# A nanobody against the strand surface of HigB

The binder covered a patch of β-strands and neighbouring loops on HigB, a bacterial mRNA interferase. Histidines lay there among hydrophobic side chains, with a lysine close by. Every structure and binding outcome below came from computation rather than experiment.

Target sequence: MKVHLIKKQSIEDYVVKNARARASFEIWLSILKRADWNEPSEIVSTFNKADIIGKGTNRVVFNIAGNNYRMICKYHFGATRVHLFIQWIGTHAEYTKLCNEGKQFDINNY

Starting nanobody: QWQLVESGGGLVQAGGSLRLSCTASGFTFSTYDMGWYRQTAGNEREWVALILDDGGIDAADSVKGRFTISRDNAKNTVYLQMNSLKPEDTAVYYCTAERVRGDDGLRVYWGQGTPVTVSS

This is the structural model for those sequences.
């Protein structure tokens, strides 16, 4: 199934303020555009550093630019499409802080 | 036993509006992602709109700006507000429910469908 991202604008808003991330997010977007997923494990097959977090939260954390950035998304596997909702974007250090507070399972900035 | 029942379909002129409703029973509605699909004769079902258990919304490009999905967890009901209707929106509209958590297999539960006809 093709992947529908909600919303690409969230990435654009982040990279305008964090210009060093732009090239890496563009690579991530190009890979996502070609993805064809039928189950959550295939997310990790496509992005081998991605981490599916929390039982039943339907959340995945992507590594962007190696260890520099993290993006939390919520996924939904529908009958004809995968829907991928951007929840949070930040640096690795900000993600570590988020996890120390237990917020990675429910934060939604977008 | 679970159930999804659509209503609100019918005949409408181009440019008009309809509101579809889908009432669920037999499961904890608030924990399910809800959606709408449509099918024209001789074609595969087409995804229209999705609302997550937490209120996240997505819609197909062909209906963005015209159709709005919403849910009322107190009434176990999902809605599709269809505005600026076009003849190409003519289809049978199906309500869906998907379990967000705990189920293996990522299954979509389907309602019976409600027909919508948009005349030119």
């Amino acid at each position: 199934m093709k992947v529908h991202l909600i919303k690409k604008q969230s990435i654009e808003d982040y990279v305008v303020k964090n210009a060093r991330a732009r090239a890496s997010f563009e690579i991530w977007l190009s890979i996502l555009k070609r993805a064809d997923w039928n189950e959550p494990s295939e997310i990790v097959s496509t992005f081998n550093k991605a981490d599916i977090i929390g039982k039943g939260t339907n959340r995945v954390v992507f590594n962007i630019a190696g260890n520099n950035y993290r993006m939390i998304c919520k996924y939904h596997f529908g009958a004809t499409r995968v829907h991928l909702f951007i929840q949070w974007i930040g640096t690795h250090a900000e993600y570590t802080k988020l996890c120390n507070e237990g917020k990675q399972f429910d934060i939604n900035n977008y | 036993q679970w159930q999804l029942v659509e209503s609100g379909g019918g005949l409408v002129q181009a440019g008009g509006s309809l509101r579809l409703s889908c009432t669920a029973s037999g499961f904890t509605f608030s924990t399910y992602d809800m959606g709408w699909y449509r099918q024209t004769a001789g074609n595969e079902r087409e995804w229209v709109a999705l609302i997550l258990d937490d209120g996240g919304i997505d819609a197909a490009d062909s209906v963005k700006g015209r159709f709005t999905i919403s849910r009322d967890n107190a009434k176990n009901t999902v809605y599709l507000q269809m505005n600026s209707l076009k003849p190409e929106d003519t289809a049978v509209y199906y309500c869906t429910a998907e379990r967000v958590r705990g189920d293996d297999g990522l299954r979509v539960y389907w309602g019976q469908g409600t027909p919508v006809t948009v005349s030119s």

Numbering is sequential along each chain, not by an antibody scheme. At the start, the binder's CDR2 lay against target K74, H76, H83 and F85, while framework residues Y37 and W110 met target A79. Each variant was made from the best design so far, called the template.

## CDR2 and the target strands

Relative to the template, L52I+D58S made the predicted interaction neither stronger nor weaker. Binder I52 still lay against target K74 and F85 but lost H76. The shorter S58 kept a hydrogen bond to target H4 and contact with I6 and F85, giving up the bond to H83. The starting design remained the template.

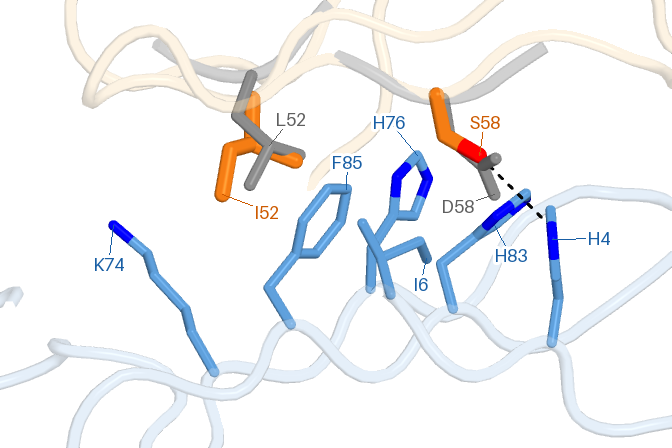
L52I and D58S near target H4, I6, K74, H76, H83 and F85, with old side chains gray, new ones orange and target residues blue. Here and below, any dashes link polar atoms that lie close in one sampled model; only those that persist from model to model count as bonds in the text.

If tested, G56W+D58S+R101Y would be expected to fall far behind the template. No reliable pose emerged. Binder G56 had only grazed target F85, and binder R101 had grazed target G56. Since S58 was tolerated in the previous variant, the new aromatic rings were the likelier cause, though neither was tried alone.

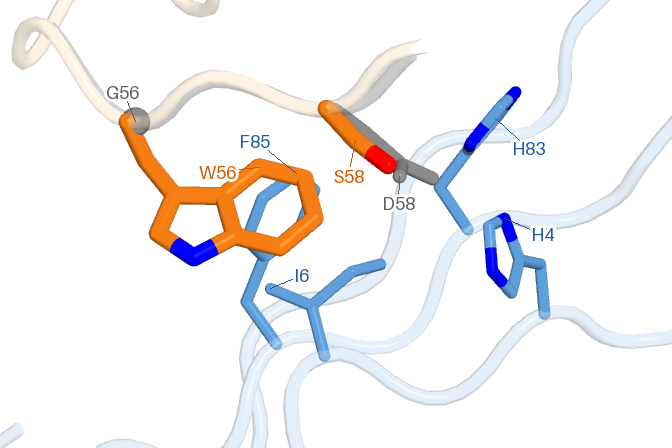
D58S and G56W laid onto the template's pose, near target H4, I6, H83 and F85.

With D58A introduced, the predicted affinity rose. Alanine gave up the hydrogen bonds to target H4 and H83 but stayed against I6 and F85. Burying a carboxylate beside these hydrophobic residues had probably cost more than its bonds repaid. D58A was carried forward.

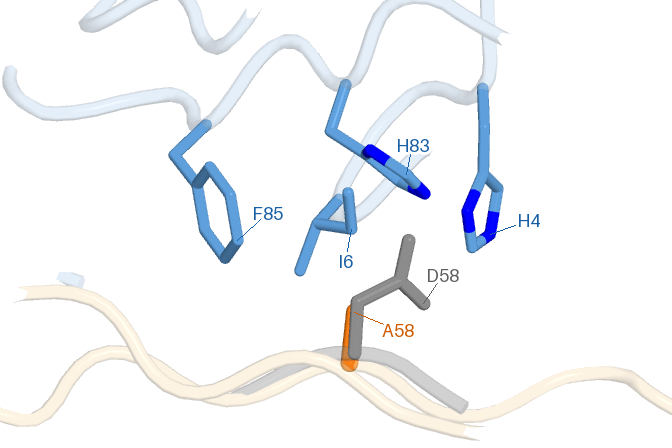
D58A beside target H4, I6, H83 and F85.

## Around target H76 and the adjoining loop

Relative to the template, A59Y+E98T strengthened the modelled interaction. Binder position 59 only brushed target H4, before and after. T98 stayed against target H76 without the glutamate's hydrogen bonds to H76 and the A79 backbone, and binder L106 lost contact with target G78. These losses did not explain the gain. Both mutations entered the template.

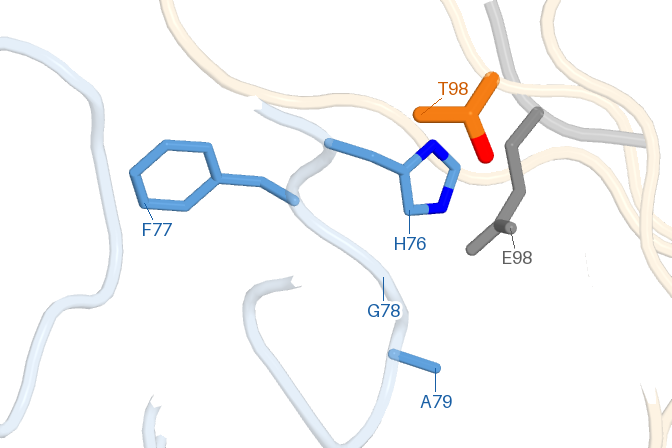
E98T beside target H76, F77, G78 and A79.

In a test, D33E+L52F would be expected to trail the template by a wide margin. Binder D33 had hydrogen-bonded to target H76, and L52 had rested on target K74, H76 and F85. The variant could not be placed with confidence. Enlarging two neighbours of the same histidine may have crowded it.

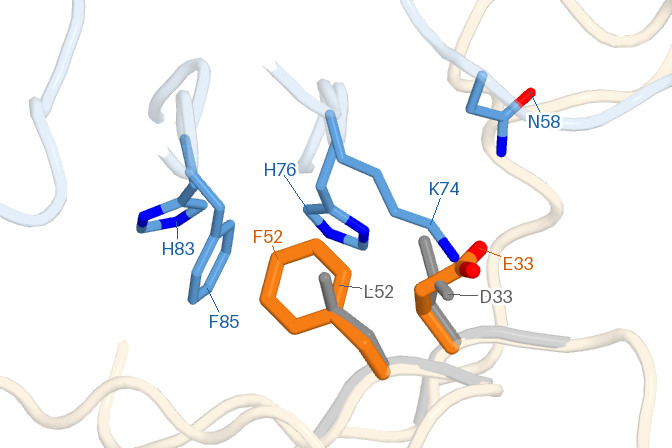
D33E and L52F laid onto the template's pose, near target K74, H76 and F85.

With V100F+V108A introduced, the computed affinity held steady. Binder F100 met target P40 as valine had. A108 lost the faint contacts with target F77, G78 and A79, and binder L106 came off target F77. These contacts were either minor or compensated, and the template was unchanged.

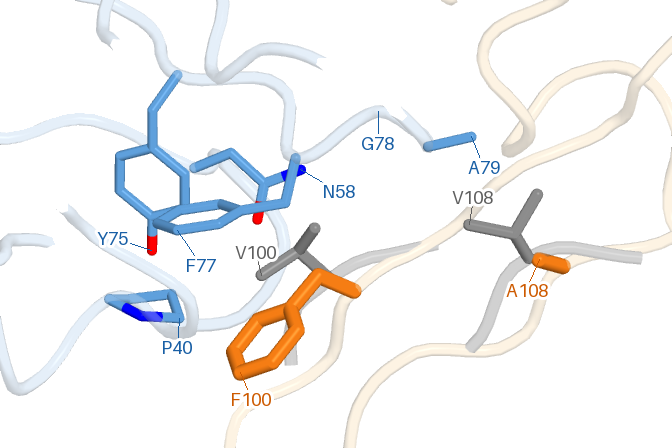
V100F and V108A near target P40, F77, G78 and A79.

Compared with the template, L52W+L106F made the predicted interaction much weaker. Binder W52 added contacts with target N58 and Y75, including a hydrogen bond to the Y75 backbone, and F106 reached target M1. However, the pose shifted. Binder D61 gained a salt bridge to target K7, but D53 lost its bridge to target K74, and binder W47 and L50 left target H4 and H83, respectively. The larger rings appeared to win contacts at the expense of the overall fit.

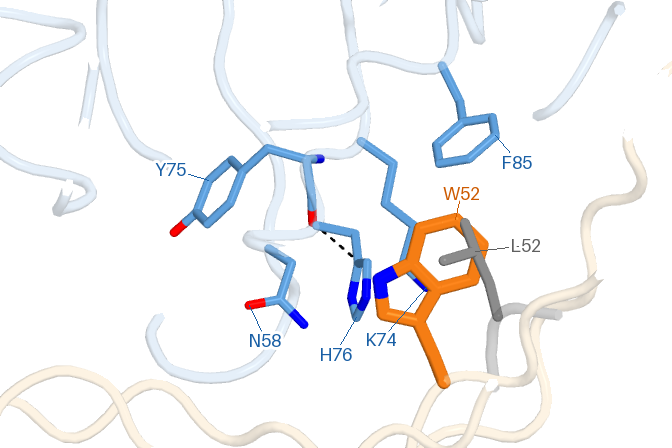
L52W beside target N58, K74, Y75, H76 and F85.

If tested, D33L+G102W would be expected to finish far behind the template. No dependable complex was obtained. Leucine could not supply the side-chain hydrogen bond from binder D33 to target H76. Binder G102 had made no stable contact, but replacing a glycine might have disturbed the shape of CDR3.

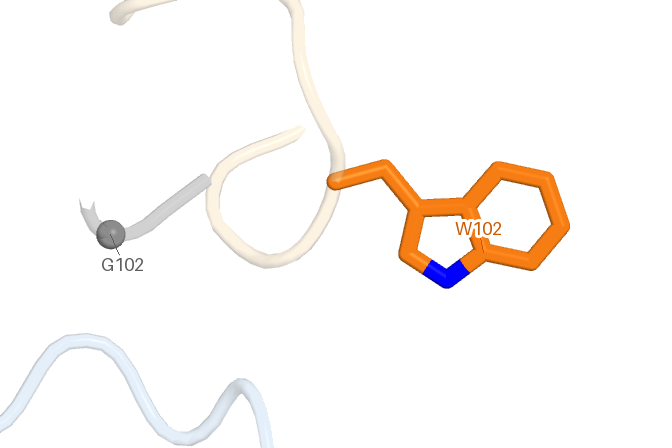
G102W laid onto the template's pose, with no target residue close enough to draw.

## Target I6, F85 and H76

With A58D+L106V introduced, the predicted affinity fell sharply. In a shifted pose, binder residue 58 left target I6 and F85 for a salt bridge with K97, while residue 106 moved from target F77 to C99. This fitted the idea that charge was unwelcome at the original site, although L106V may have contributed.

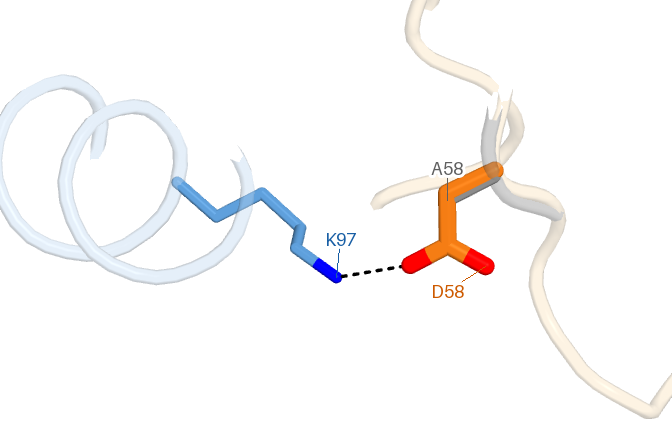
A58D beside target K97, with the old binder laid onto the new pose.

Relative to the template, T98E made the modelled interaction far weaker. Threonine had simply rested on target H76, whereas glutamate hydrogen-bonded to H76 and the A79 backbone and touched G78. The contacts did not explain the loss. In this template, the cost of removing water from the charge may have outweighed the added bonds.

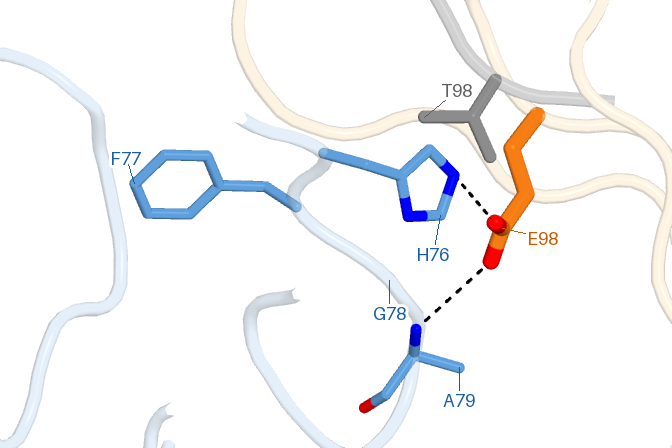
T98E beside target H76, F77, G78 and A79.

D33Q+Y59S was predicted to come out far behind the template. The variant had no trustworthy pose. Binder Y59 had scarcely reached target H4, whereas D33 had hydrogen-bonded to target H76. Every replacement of D33 had coincided with loss of a reliable pose, suggesting a need for the short acid, but each came with another mutation.

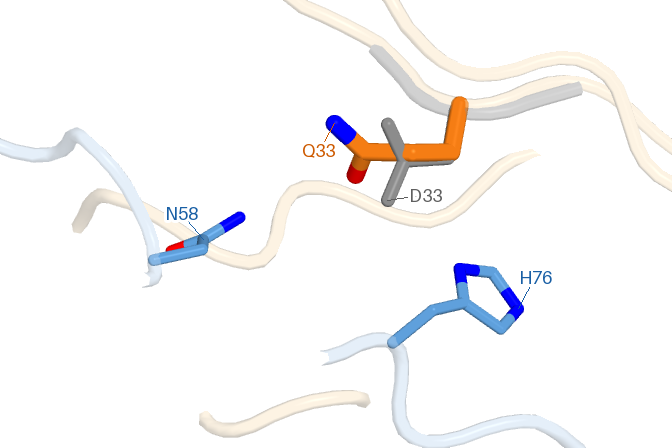
D33Q laid onto the template's pose, near target N58 and H76.

With A58I+V108S introduced, the computed affinity dropped steeply. The binder took a different pose, with I58 on target A93 instead of I6 and F85. Binder position 108, formerly skimming target F77 to A79, hydrogen-bonded to target N100. Isoleucine was plausibly too bulky for the space that alanine had filled.

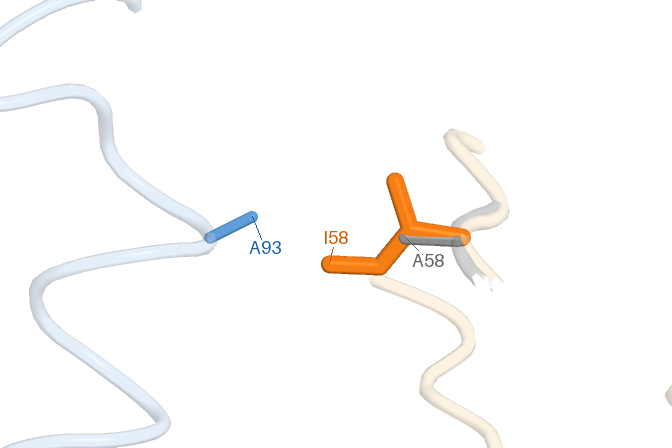
A58I beside target A93, with the old binder laid onto the new pose.

Against the template, A58G made the predicted interaction much weaker. Without the methyl group, binder position 58 hardly reached target I6 and F85. This single mutation suggested that the methyl supplied useful packing, though glycine may also have loosened the CDR2 backbone. A58 stayed.

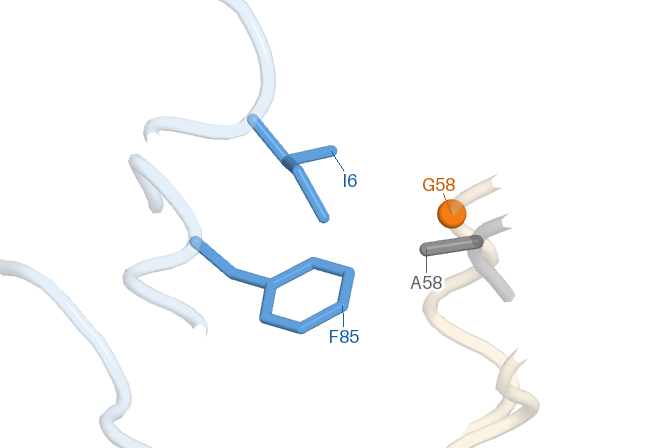
A58G beside target I6 and F85.

## Target K74, P40 and the interface rim

If tested, G56L+T98A+V100Y would be expected to come out ahead of the template. Binder L56 lay against target K74 and F85, where glycine had only grazed F85. A98 made light contact with target H76 to G78, and Y100 kept target P40. Binder Y37 switched its hydrogen bonding from target A79 to T80. The added leucine packing was a plausible contributor, but no variant isolated it. All three mutations were kept.

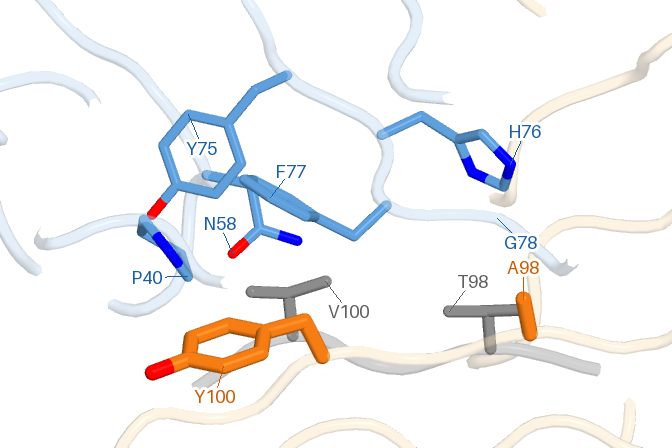
T98A and V100Y near target P40, H76, F77 and G78.

With L52G+L56R+L106P introduced, the predicted affinity fell greatly. No convincing pose remained. Binder L52 and L56 had covered target K74 and F85, and L106 had covered target F77. Lost hydrophobic surface, a positive charge beside the lysine and a proline constraining CDR3 could each have hurt.

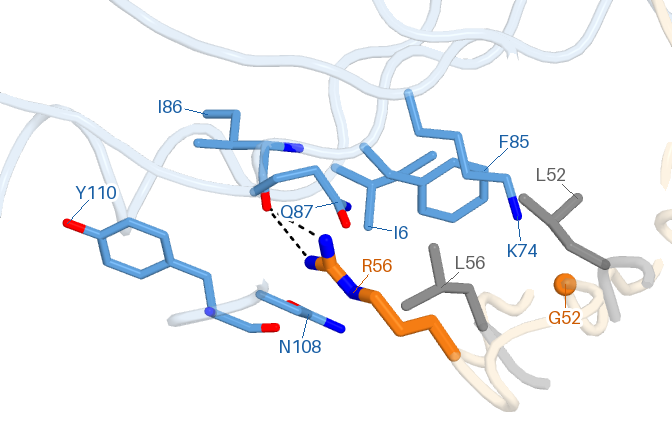
L52G and L56R near target I6, K74, F85 and Q87.

Relative to the template, Y59A left the modelled interaction about as strong. Neither residue held a stable contact with the target, so the ring appeared dispensable in this background. The template retained Y59.

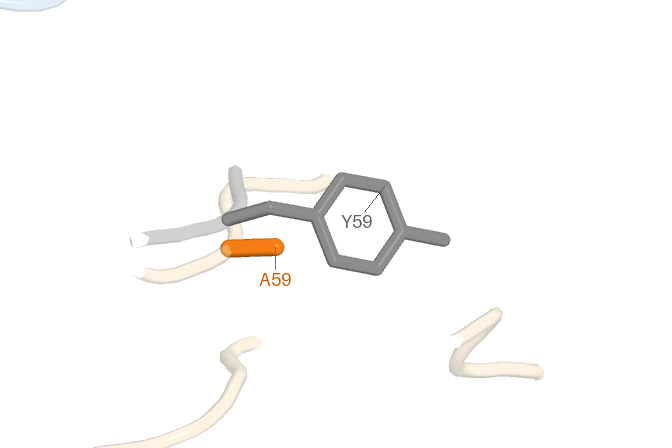
Y59A, with no target residue close enough to draw.

In a test, T31I+I57T+R107E would be expected to trail the template. Binder positions 31 and 107 stayed off the target, and T57 only brushed target I6 and F85. Binder Y37 moved its hydrogen bonding from target T80 back to A79, and Y100 gained contact with target E39. The mutated residues' own contacts gave no clear reason for the decline.

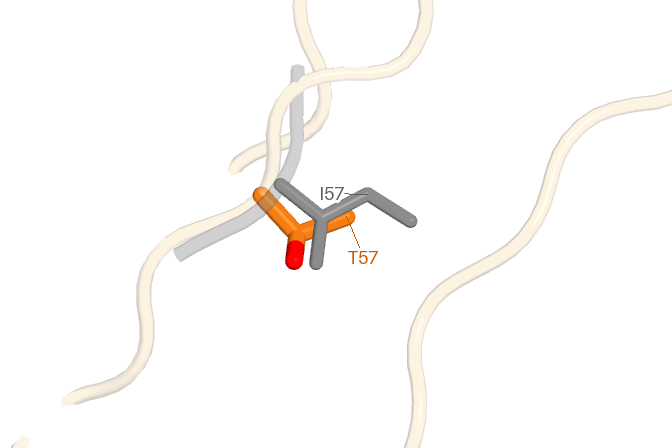
I57T, with no target residue near enough to show.

With D53E+A98E introduced, the predicted affinity rose. Binder E53 kept the salt bridge to target K74. E98 replaced alanine's light contacts with hydrogen bonds to target H76 and the A79 backbone, and packed against G78. Binder D33 lost its bond to target H76, while Y37 lost its packing on target A79 and its bond to the T80 backbone. Glutamate had made the same contacts in the unfavorable T98E variant, so D53E or the altered template may have accounted for the difference. Both mutations were kept.

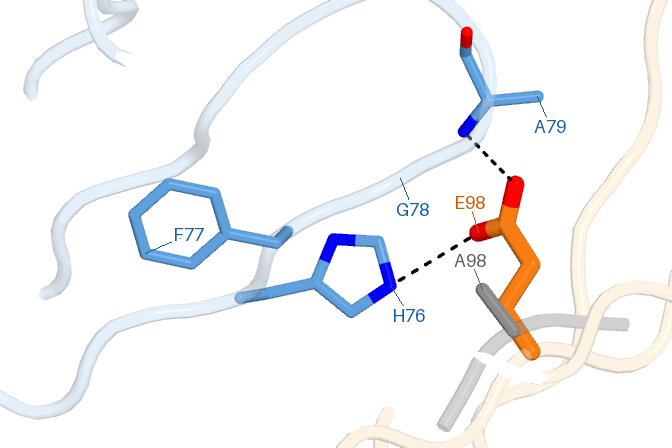
A98E beside target H76, F77, G78 and A79.

## The whole interface

The D53E+A98E variant was the best overall, with a confident pose and far stronger predicted binding than the start. It differed from the starting nanobody by D53E+G56L+D58A+A59Y+V100Y.

Final nanobody: QWQLVESGGGLVQAGGSLRLSCTASGFTFSTYDMGWYRQTAGNEREWVALILEDGLIAYADSVKGRFTISRDNAKNTVYLQMNSLKPEDTAVYYCTAERYRGDDGLRVYWGQGTPVTVSS

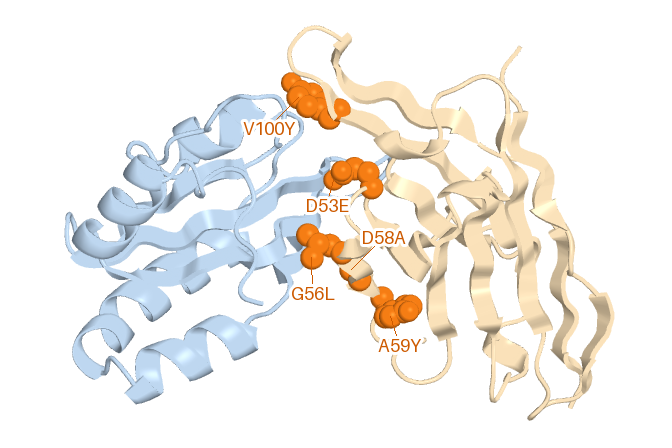
The final complex, with the target pale blue, the binder pale orange and side chains that differ from the start as orange spheres.

The predictions favored a closely fitted, hydrophobic CDR2 over the target strands. The clearest preference was for alanine at binder position 58, against target I6 and F85, where it beat both aspartate and glycine in single mutations. Binder leucines 50, 52 and 56 surrounded target F85, and acids at 53 and 54 paired with target K74.

Around this core, the favored designs kept binder D33 beside target H76, L106 on target F77 and a hydrophobic or aromatic residue at 100 near target P40. Framework Y37, W47 and W110 also met the target but were never varied. Binder position 98 had no consistent preference, and its glutamate needed judging in each background.

The predictions argued against putting a negative charge or glycine at binder position 58. Less directly, because the mutations came in combinations, they argued against bulk at 58, aromatic rings or glycine at 52, and replacing D33 or L106. Extra hydrogen bonds alone were a poor guide to predicted affinity.